Design review of a nanobody against a virulence factor domain-containing protein

The starting design was a 126-residue nanobody that sat across both helices and strands of its target, a virulence factor domain-containing protein from Alphaproteobacteria. All structures, and every gain, loss or neutral result described here, were computed rather than measured.

Target sequence: MAQKIIVYWRDIPAQILVKQGRKSARRELPAMFMEAIDACAMRIGAKDSDAYMAEWRRTDPVSVTDDLETEADAALTDLVSAYPKERLKTLLANGGSEHD

Starting nanobody: QVQLQESGGGLVQPGSSLRLSCAASGFNFSALNMHWVRQAPGKGPEWVSIILPDGSSTNYATSVKGRFSISRDNPSKTLYLQMNSLRPEDSAVYYCARLIVVLDLGGKFVWSIAYRGQGTQVTVSS

Computed backbone of the complex, before any changes:
């Protein structure tokens, strides 16, 4: 079994990691996600890299099949579908957070 | 297609100044953090500096803090590195780069190079 982890900056997804021992598959979400993250960091006044780094988080690992590339591709498709542009606009307007 | 092209390197004496430039295209430059990294012969890449999208915040590696200054001009999609009081240990190929944060296999968030240009050589020698 491999482990799937989703990486967020606040509540904006950025990356997928699927790992098994020393093997891994990684995917980045489309460029507009990183653009939103950097815009949010600017708006909240993240004046140094420590403040920016402190907002990165990961999910607890979820067990998936050991076809690392297929699992990473499937997770990417699901995340992109879950974050249409309207959801991303709301996150951007709230500084990267869904709500309290 | 992402393109980053560095220029402004050269051979200079210790104590000299140089200004590096980086022309960016093929991505939304003004929306993203940008970085300088450098690589000396036989060594791994060394992070030098970061600048936020609007230029409002910068940070530097301890080895260059106080001597180097990063800046950007978003209308011209250009990144700069002003290097003052150059030392022989500053000799390296300098890269304009987009770094991202990744989770390494040990569970730590670290900077990783997403893309960089071809580099510009800086040599500081008597």
């Amino acid at each position: 079994m491999a482990q799937k982890i989703i990486v967020y900056w606040r509540d904006i997804p950025a990356q997928i990691l699927v790992k098994q021992g020393r093997k891994s598959a990684r995917r980045e979400l489309p460029a507009m996600f990183m653009e939103a993250i950097d815009a949010c960091a600017m708006r909240i006044g993240a004046k140094d890299s420590d403040a920016y780094m402190a907002e990165w988080r990961r999910t607890d690992p979820v067990s998936v099949t050991d076809d690392l590339e297929t699992e990473a591709d499937a997770a990417l498709t699901d995340l992109v579908s879950a974050y249409p542009k309207e959801r991303l606009k709301t996150l951007l307007a709230n500084g990267g957070s869904e709500h309290d | 297609q992402v393109q980053l092209q560095e220029s402004g390197g050269g051979l200079v004496q210790p104590g000299s100044s140089l200004r590096l430039s980086c022309a960016a295209s093929g991505f939304n430059f003004s929306a993203l953090n940008m970085h300088w990294v450098r690589q000396a012969p036989g060594k791994g890449p060394e992070w030098v500096s970061i600048i936020l999208p609007d230029g409002s915040s910068t940070n530097y590696a301890t080895s260059v803090k106080g001597r180097f200054s990063i800046s950007r001009d978003n209308p011209s999609k250009t990144l700069y590195l002003q290097m003052n009081s150059l030392r022989p240990e500053d000799s390296a190929v300098y890269y304009c780069a987009r770094l991202i944060v990744v989770l390494d296999l040990g569970g730590k968030f670290v900077w990783s190079i997403a893309y960089r240009g071809q580099g510009t050589q800086v040599t500081v020698s008597s």

Numbering is sequential along each chain and follows no antibody scheme. CDR1 lay against target helix residues E35 and D38, and CDR2 reached target M42 and K47. In CDR3, binder R98 formed a salt bridge with target D38, while V101 and L103 made backbone hydrogen bonds to target Q15 and R26. That loop's nonpolar side chains covered a target surface including I5, V7, L17, Y52, M53 and W56. Each candidate was compared with the best design so far, called the reference.

The binder replacement L103N was predicted to be damaging. Leucine had rested against target I5, V7, L17 and R58. Asparagine kept I5 and hydrogen-bonded to R58, but lost V7, L17 and the backbone bond to R26. A polar amide probably suited this largely hydrophobic strand surface less well.

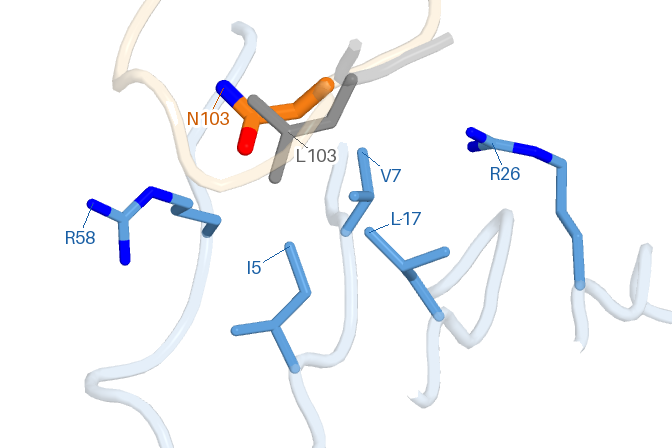
Binder replacement L103N, with the old side chain in gray, the new one in orange, and target I5, V7, L17, R26 and R58 in blue. Only one of the repeated predictions is pictured each time, with dashes for its possible hydrogen bonds; the text goes by what most predictions agree on, which may be fewer bonds.

With V101P, the modelled interface improved greatly, and this candidate became the reference. Proline retained the backbone bond to target Q15 and the contacts with M53 and W56, and also reached Y52. Binder L32 gained target M34. The compact ring may have fitted the aromatic surface while restraining the loop in this setting.

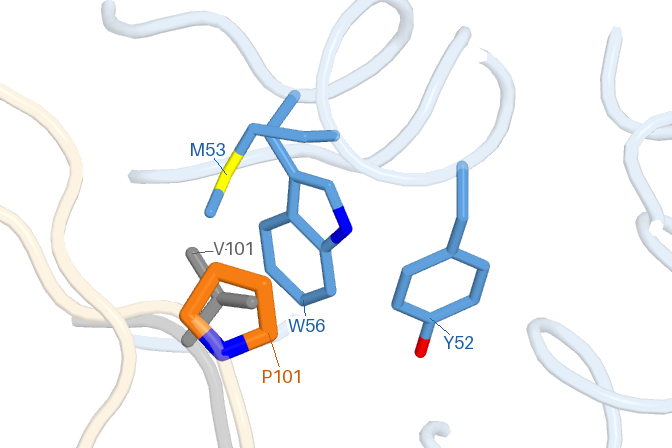
Binder V101P beside target Y52, M53 and W56.

P101Y+F109I was predicted to be severely damaging. The nanobody could no longer be placed reliably, leaving no new contacts to interpret. Binder P101 and F109 had both leaned on target W56, so enlarging one and removing the aromatic ring of the other may have disrupted a shared patch. Their effects could not be separated.

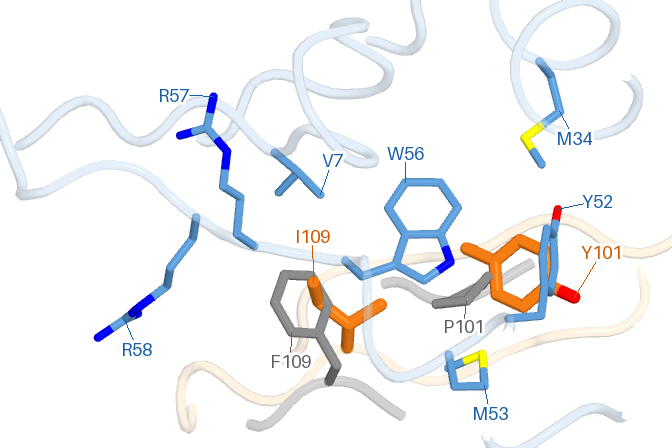
Binder P101Y+F109I with target V7, M34, Y52, M53, W56, R57 and R58.

The modelled interface deteriorated with N28Y. Asparagine had both touched target E35 and hydrogen-bonded to it, whereas tyrosine kept the contact without the bond. The short amide was apparently the better-placed donor for this carboxylate.

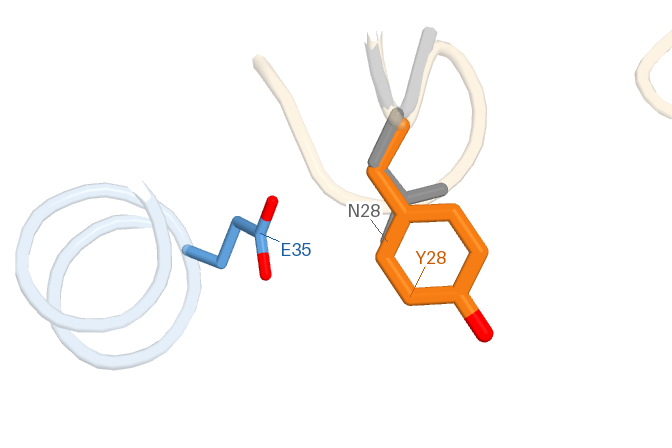
Binder N28Y next to target E35.

G107L was predicted to be advantageous and was carried forward alongside V101P. Glycine had only grazed target R58, but leucine lay against I5, K19 and R58. Binder L103 also gained target L17, and binder F109 gained target R58. Lysine and arginine have hydrocarbon stems beneath their charged tips, and the leucine plausibly used these to extend the nonpolar contact.

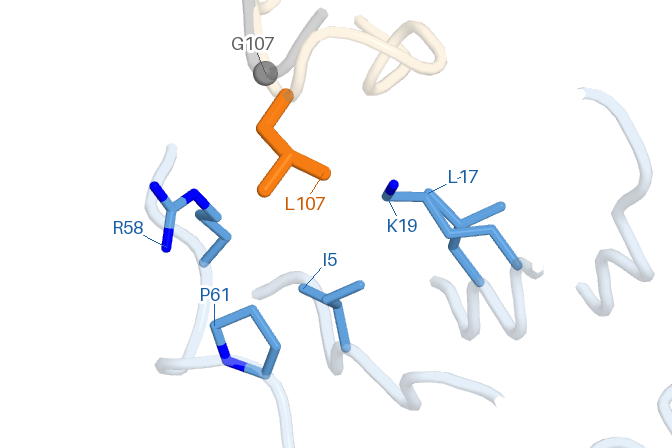
Binder G107L among target I5, L17, K19, R58 and P61.

D104T was predicted to be tolerated, with no real change, and the reference stood. Aspartate and threonine both only skimmed target L17 and R26, although binder L105 gained contact with L17. The side chain at 104 seemed too peripheral for its charge to matter much.

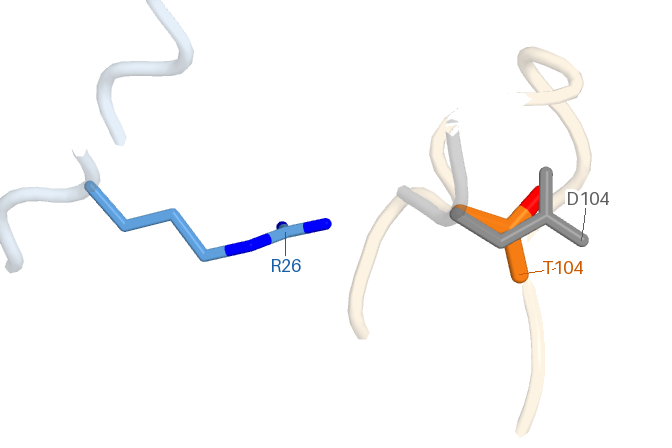
Binder D104T near target R26.

Under P53K+R98W, the modelled interface deteriorated sharply. Lysine lost proline's contact with target M42, and tryptophan met target M34 in place of the salt bridge to D38. The nanobody shifted, with its N33 taking over target E35 from its N28 and A31. Either replacement, or both, could have unsettled its seat on the helix.

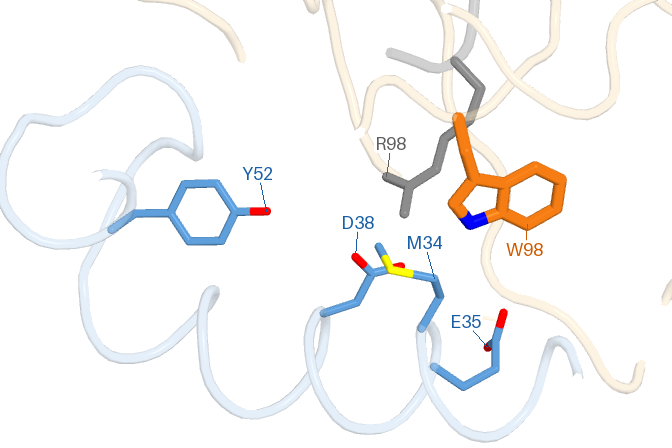
Binder R98W with target M34, E35, D38 and Y52.

N59D left the modelled interface about level and was not kept. Asparagine had hardly met target D48, while aspartate pressed against it and brought like charges together. Binder L52 lost target K47, and binder F109 lost target R58. These mostly unfavorable-looking changes did not explain the neutral result.

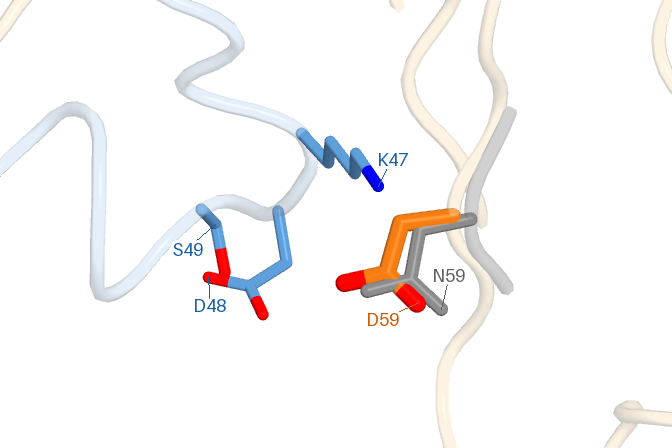
Binder N59D beside target K47, D48 and S49.

R98M was predicted to be damaging. Methionine could not replace the salt bridge to target D38 and found no stable partner. Binder N33 gained a hydrogen bond to D38, and binder I100 reached target M34 and W56, but these apparently did not make up for the charge pair.

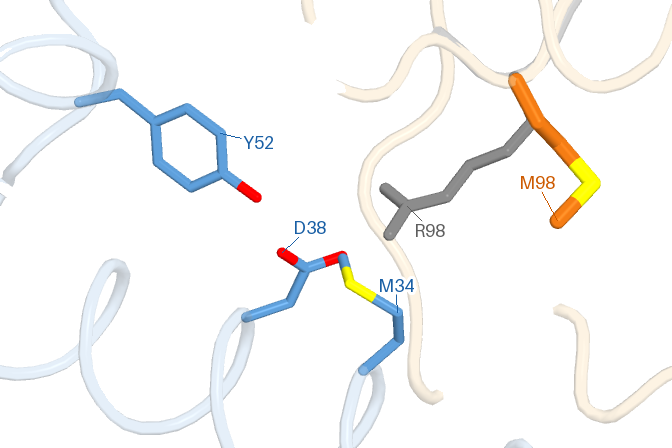
Binder R98M with target M34, D38 and Y52.

The replacement L52F was predicted to be tolerated, without displacing the reference. Leucine had contacted target M42 and K47, and the larger ring added A41, A46 and Y52, while binder F109 lost target M53. Broader coverage by CDR2 brought no net benefit.

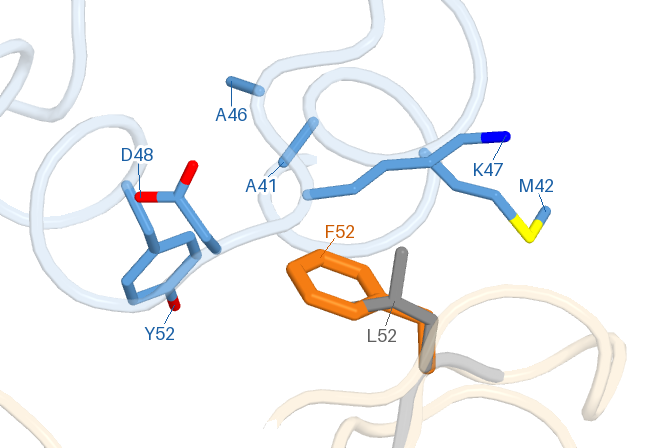
Binder L52F among target A41, M42, A46, K47, D48 and Y52.

With V102I, the modelled interface was essentially unchanged, and valine stayed. Both side chains made only glancing contact with target Q15 and R26, so the extra carbon presumably had little surface to bury.

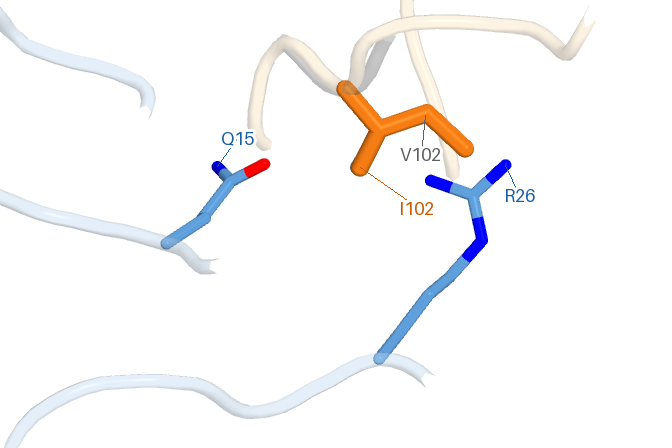
Binder V102I near target Q15 and R26.

D54I was predicted to be strongly damaging. Isoleucine touched target M42 just as aspartate had, but binder L32, L52 and P53 lost target M34, K47 and M42, respectively, while binder N59 gained target D48. Aspartate often stabilizes tight turns, so the branched nonpolar residue may have altered the shape of CDR2.

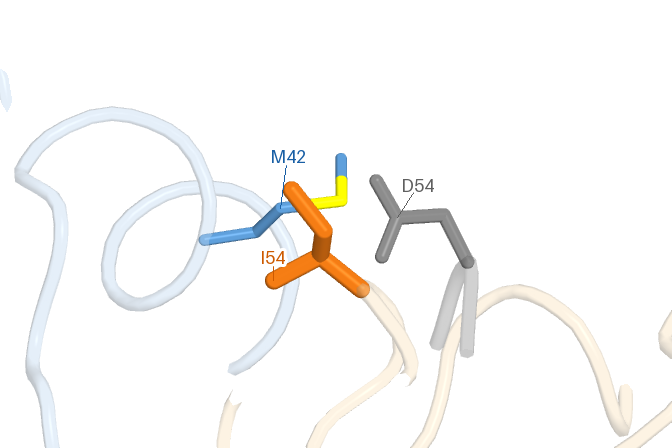
Binder D54I next to target M42.

For I100N+P101L, the modelled interface deteriorated. Position 100 remained at the fringe of target E28 and M34. Leucine at 101 kept the backbone bond to target Q15 and contact with M53 and W56, but not Y52. Binder F109 also lost target M53 and R58, and binder L52 lost target K47. Leucine may have crowded its neighbors, though neither replacement was tested alone.

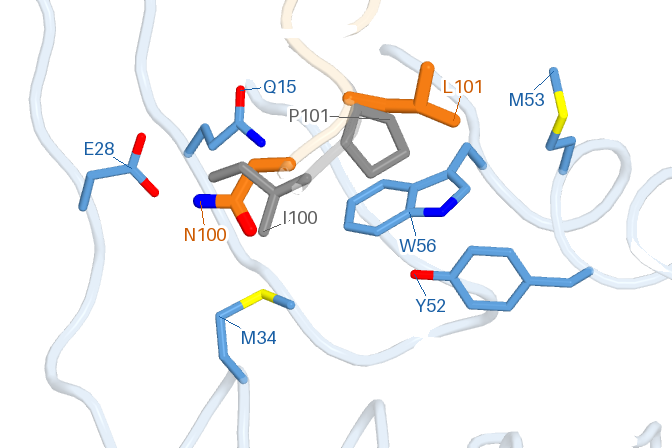
Binder I100N+P101L with target Q15, E28, M34, Y52, M53 and W56.

P101L+L107Q was predicted to be highly damaging, and no dependable binding arrangement emerged. The pair removed the proline facing target Y52, M53 and W56 and put a polar amide where leucine had covered I5, K19 and R58. Disturbing both nonpolar patches was a plausible cause, but the share of each remained unknown.

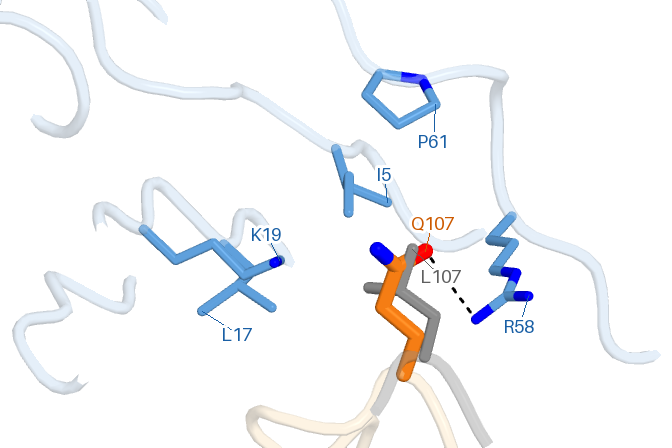
Binder L107Q among target I5, L17, K19, R58 and P61.

L52H was predicted to be tolerated, and the reference stayed as it was. Histidine held on to target M42 and exchanged the K47 contact for a hydrogen bond to the backbone of A46. Leucine, phenylalanine and histidine all reached M42 and fared alike, suggesting a permissive position.

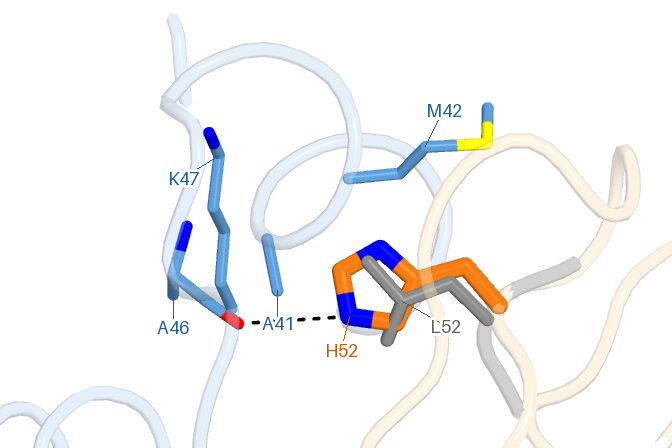
Binder L52H beside target A41, M42, A46 and K47.

The modelled interface deteriorated drastically with F109P, which left the nanobody's placement uncertain. Phenylalanine had spanned target V7, M53, W56, R57 and R58. Proline lacks that reach, constrains the backbone and has no amide hydrogen, so both coverage and loop shape may have suffered.

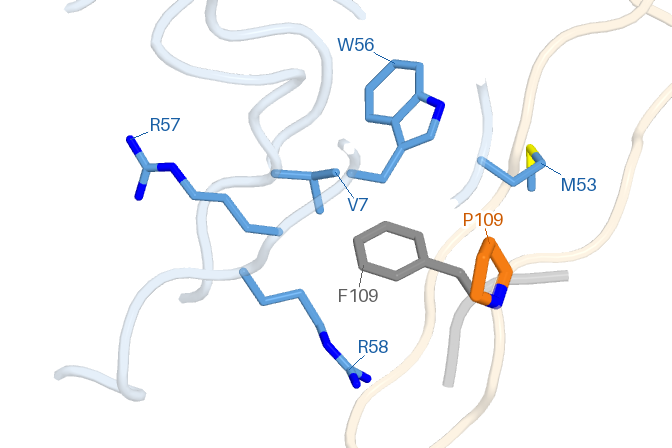
Binder F109P with target V7, M53, W56, R57 and R58.

N33A+P101V was predicted to be advantageous and became the reference. Alanine kept the backbone bond to target D38 while giving up asparagine's other contact with it. The restored valine kept target Q15, M53 and W56 but lost Y52. In CDR2, binder L52 traded target K47 for G45 and A46, and binder S57 gained a hydrogen bond to the A46 backbone. Binder L32 and F109 lost target M34 and M53, respectively. Proline had earlier been much better than valine, so the smaller residue at 33 may have let CDR2 settle differently, but N33A was never tried alone and the gain belonged to the pair.

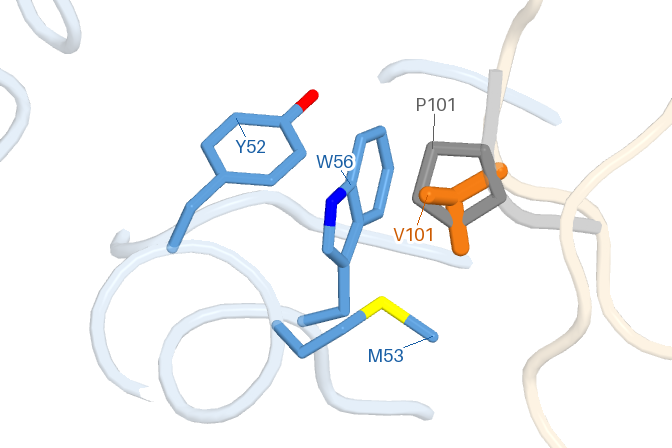
Binder P101V beside target Y52, M53 and W56.

With S57A+V102I, the modelled interface deteriorated steeply. Serine had lain against target G45 and A46 and bonded to the A46 backbone, whereas alanine made no lasting contact. Binder L52 lost the same target residues, and binder T58 lost its backbone bond to target K47. Isoleucine at 102 now rested on target Q15. V102I had been neutral in an earlier reference, which pointed toward the missing serine hydroxyl without proving it responsible.

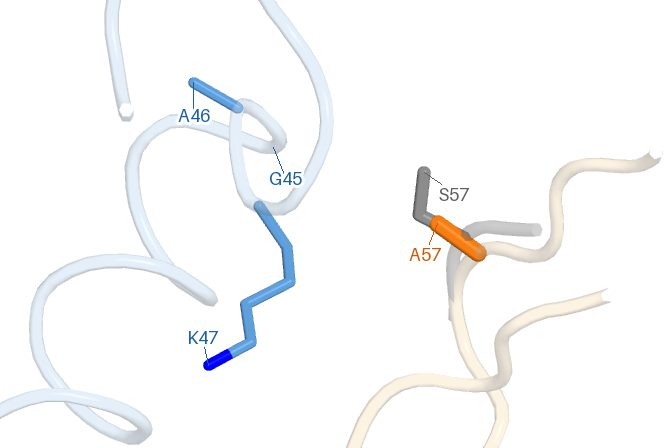
Binder S57A near target G45, A46 and K47.

The best design overall was the N33A+P101V candidate, which retained G107L. Because position 101 had returned to valine, it differed from the start only by N33A+G107L. Its interface was confidently modelled and predicted to be far better than the starting one.

Final nanobody: QVQLQESGGGLVQPGSSLRLSCAASGFNFSALAMHWVRQAPGKGPEWVSIILPDGSSTNYATSVKGRFSISRDNPSKTLYLQMNSLRPEDSAVYYCARLIVVLDLGLKFVWSIAYRGQGTQVTVSS

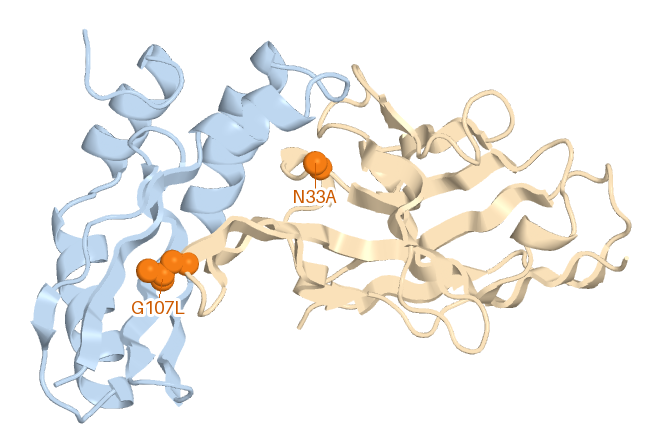
The whole final complex, with the target in pale blue, the binder in pale orange, and the side chains changed by N33A+G107L as orange spheres.

For this target, the predictions favored a nonpolar CDR3 over the strands and the adjoining M53 and W56 patch: leucine at binder positions 103 and 107, phenylalanine at 109, and a compact valine or proline at 101, with backbone bonds to target Q15 and R26. Binder L105 and W111 also contributed contacts but were never varied. On the acidic helix, they favored binder R98 paired with target D38 and binder N28 bonded to target E35. Around target M42 and the G45 to K47 loop, the preferred arrangement had aspartate at binder 54 and a hydrogen-bonding serine at 57, in a design combining alanine at 33 with valine at 101.

Binder positions 52, 59, 102 and 104 accepted the single replacements tried, without predicted gain. The changes to avoid were a polar amide at 103, proline at 109, isoleucine at 54, tyrosine at 28 and loss of the positive charge at 98. Larger residues at 101 and alanine at 57 were also disfavored, on the weaker evidence of paired replacements.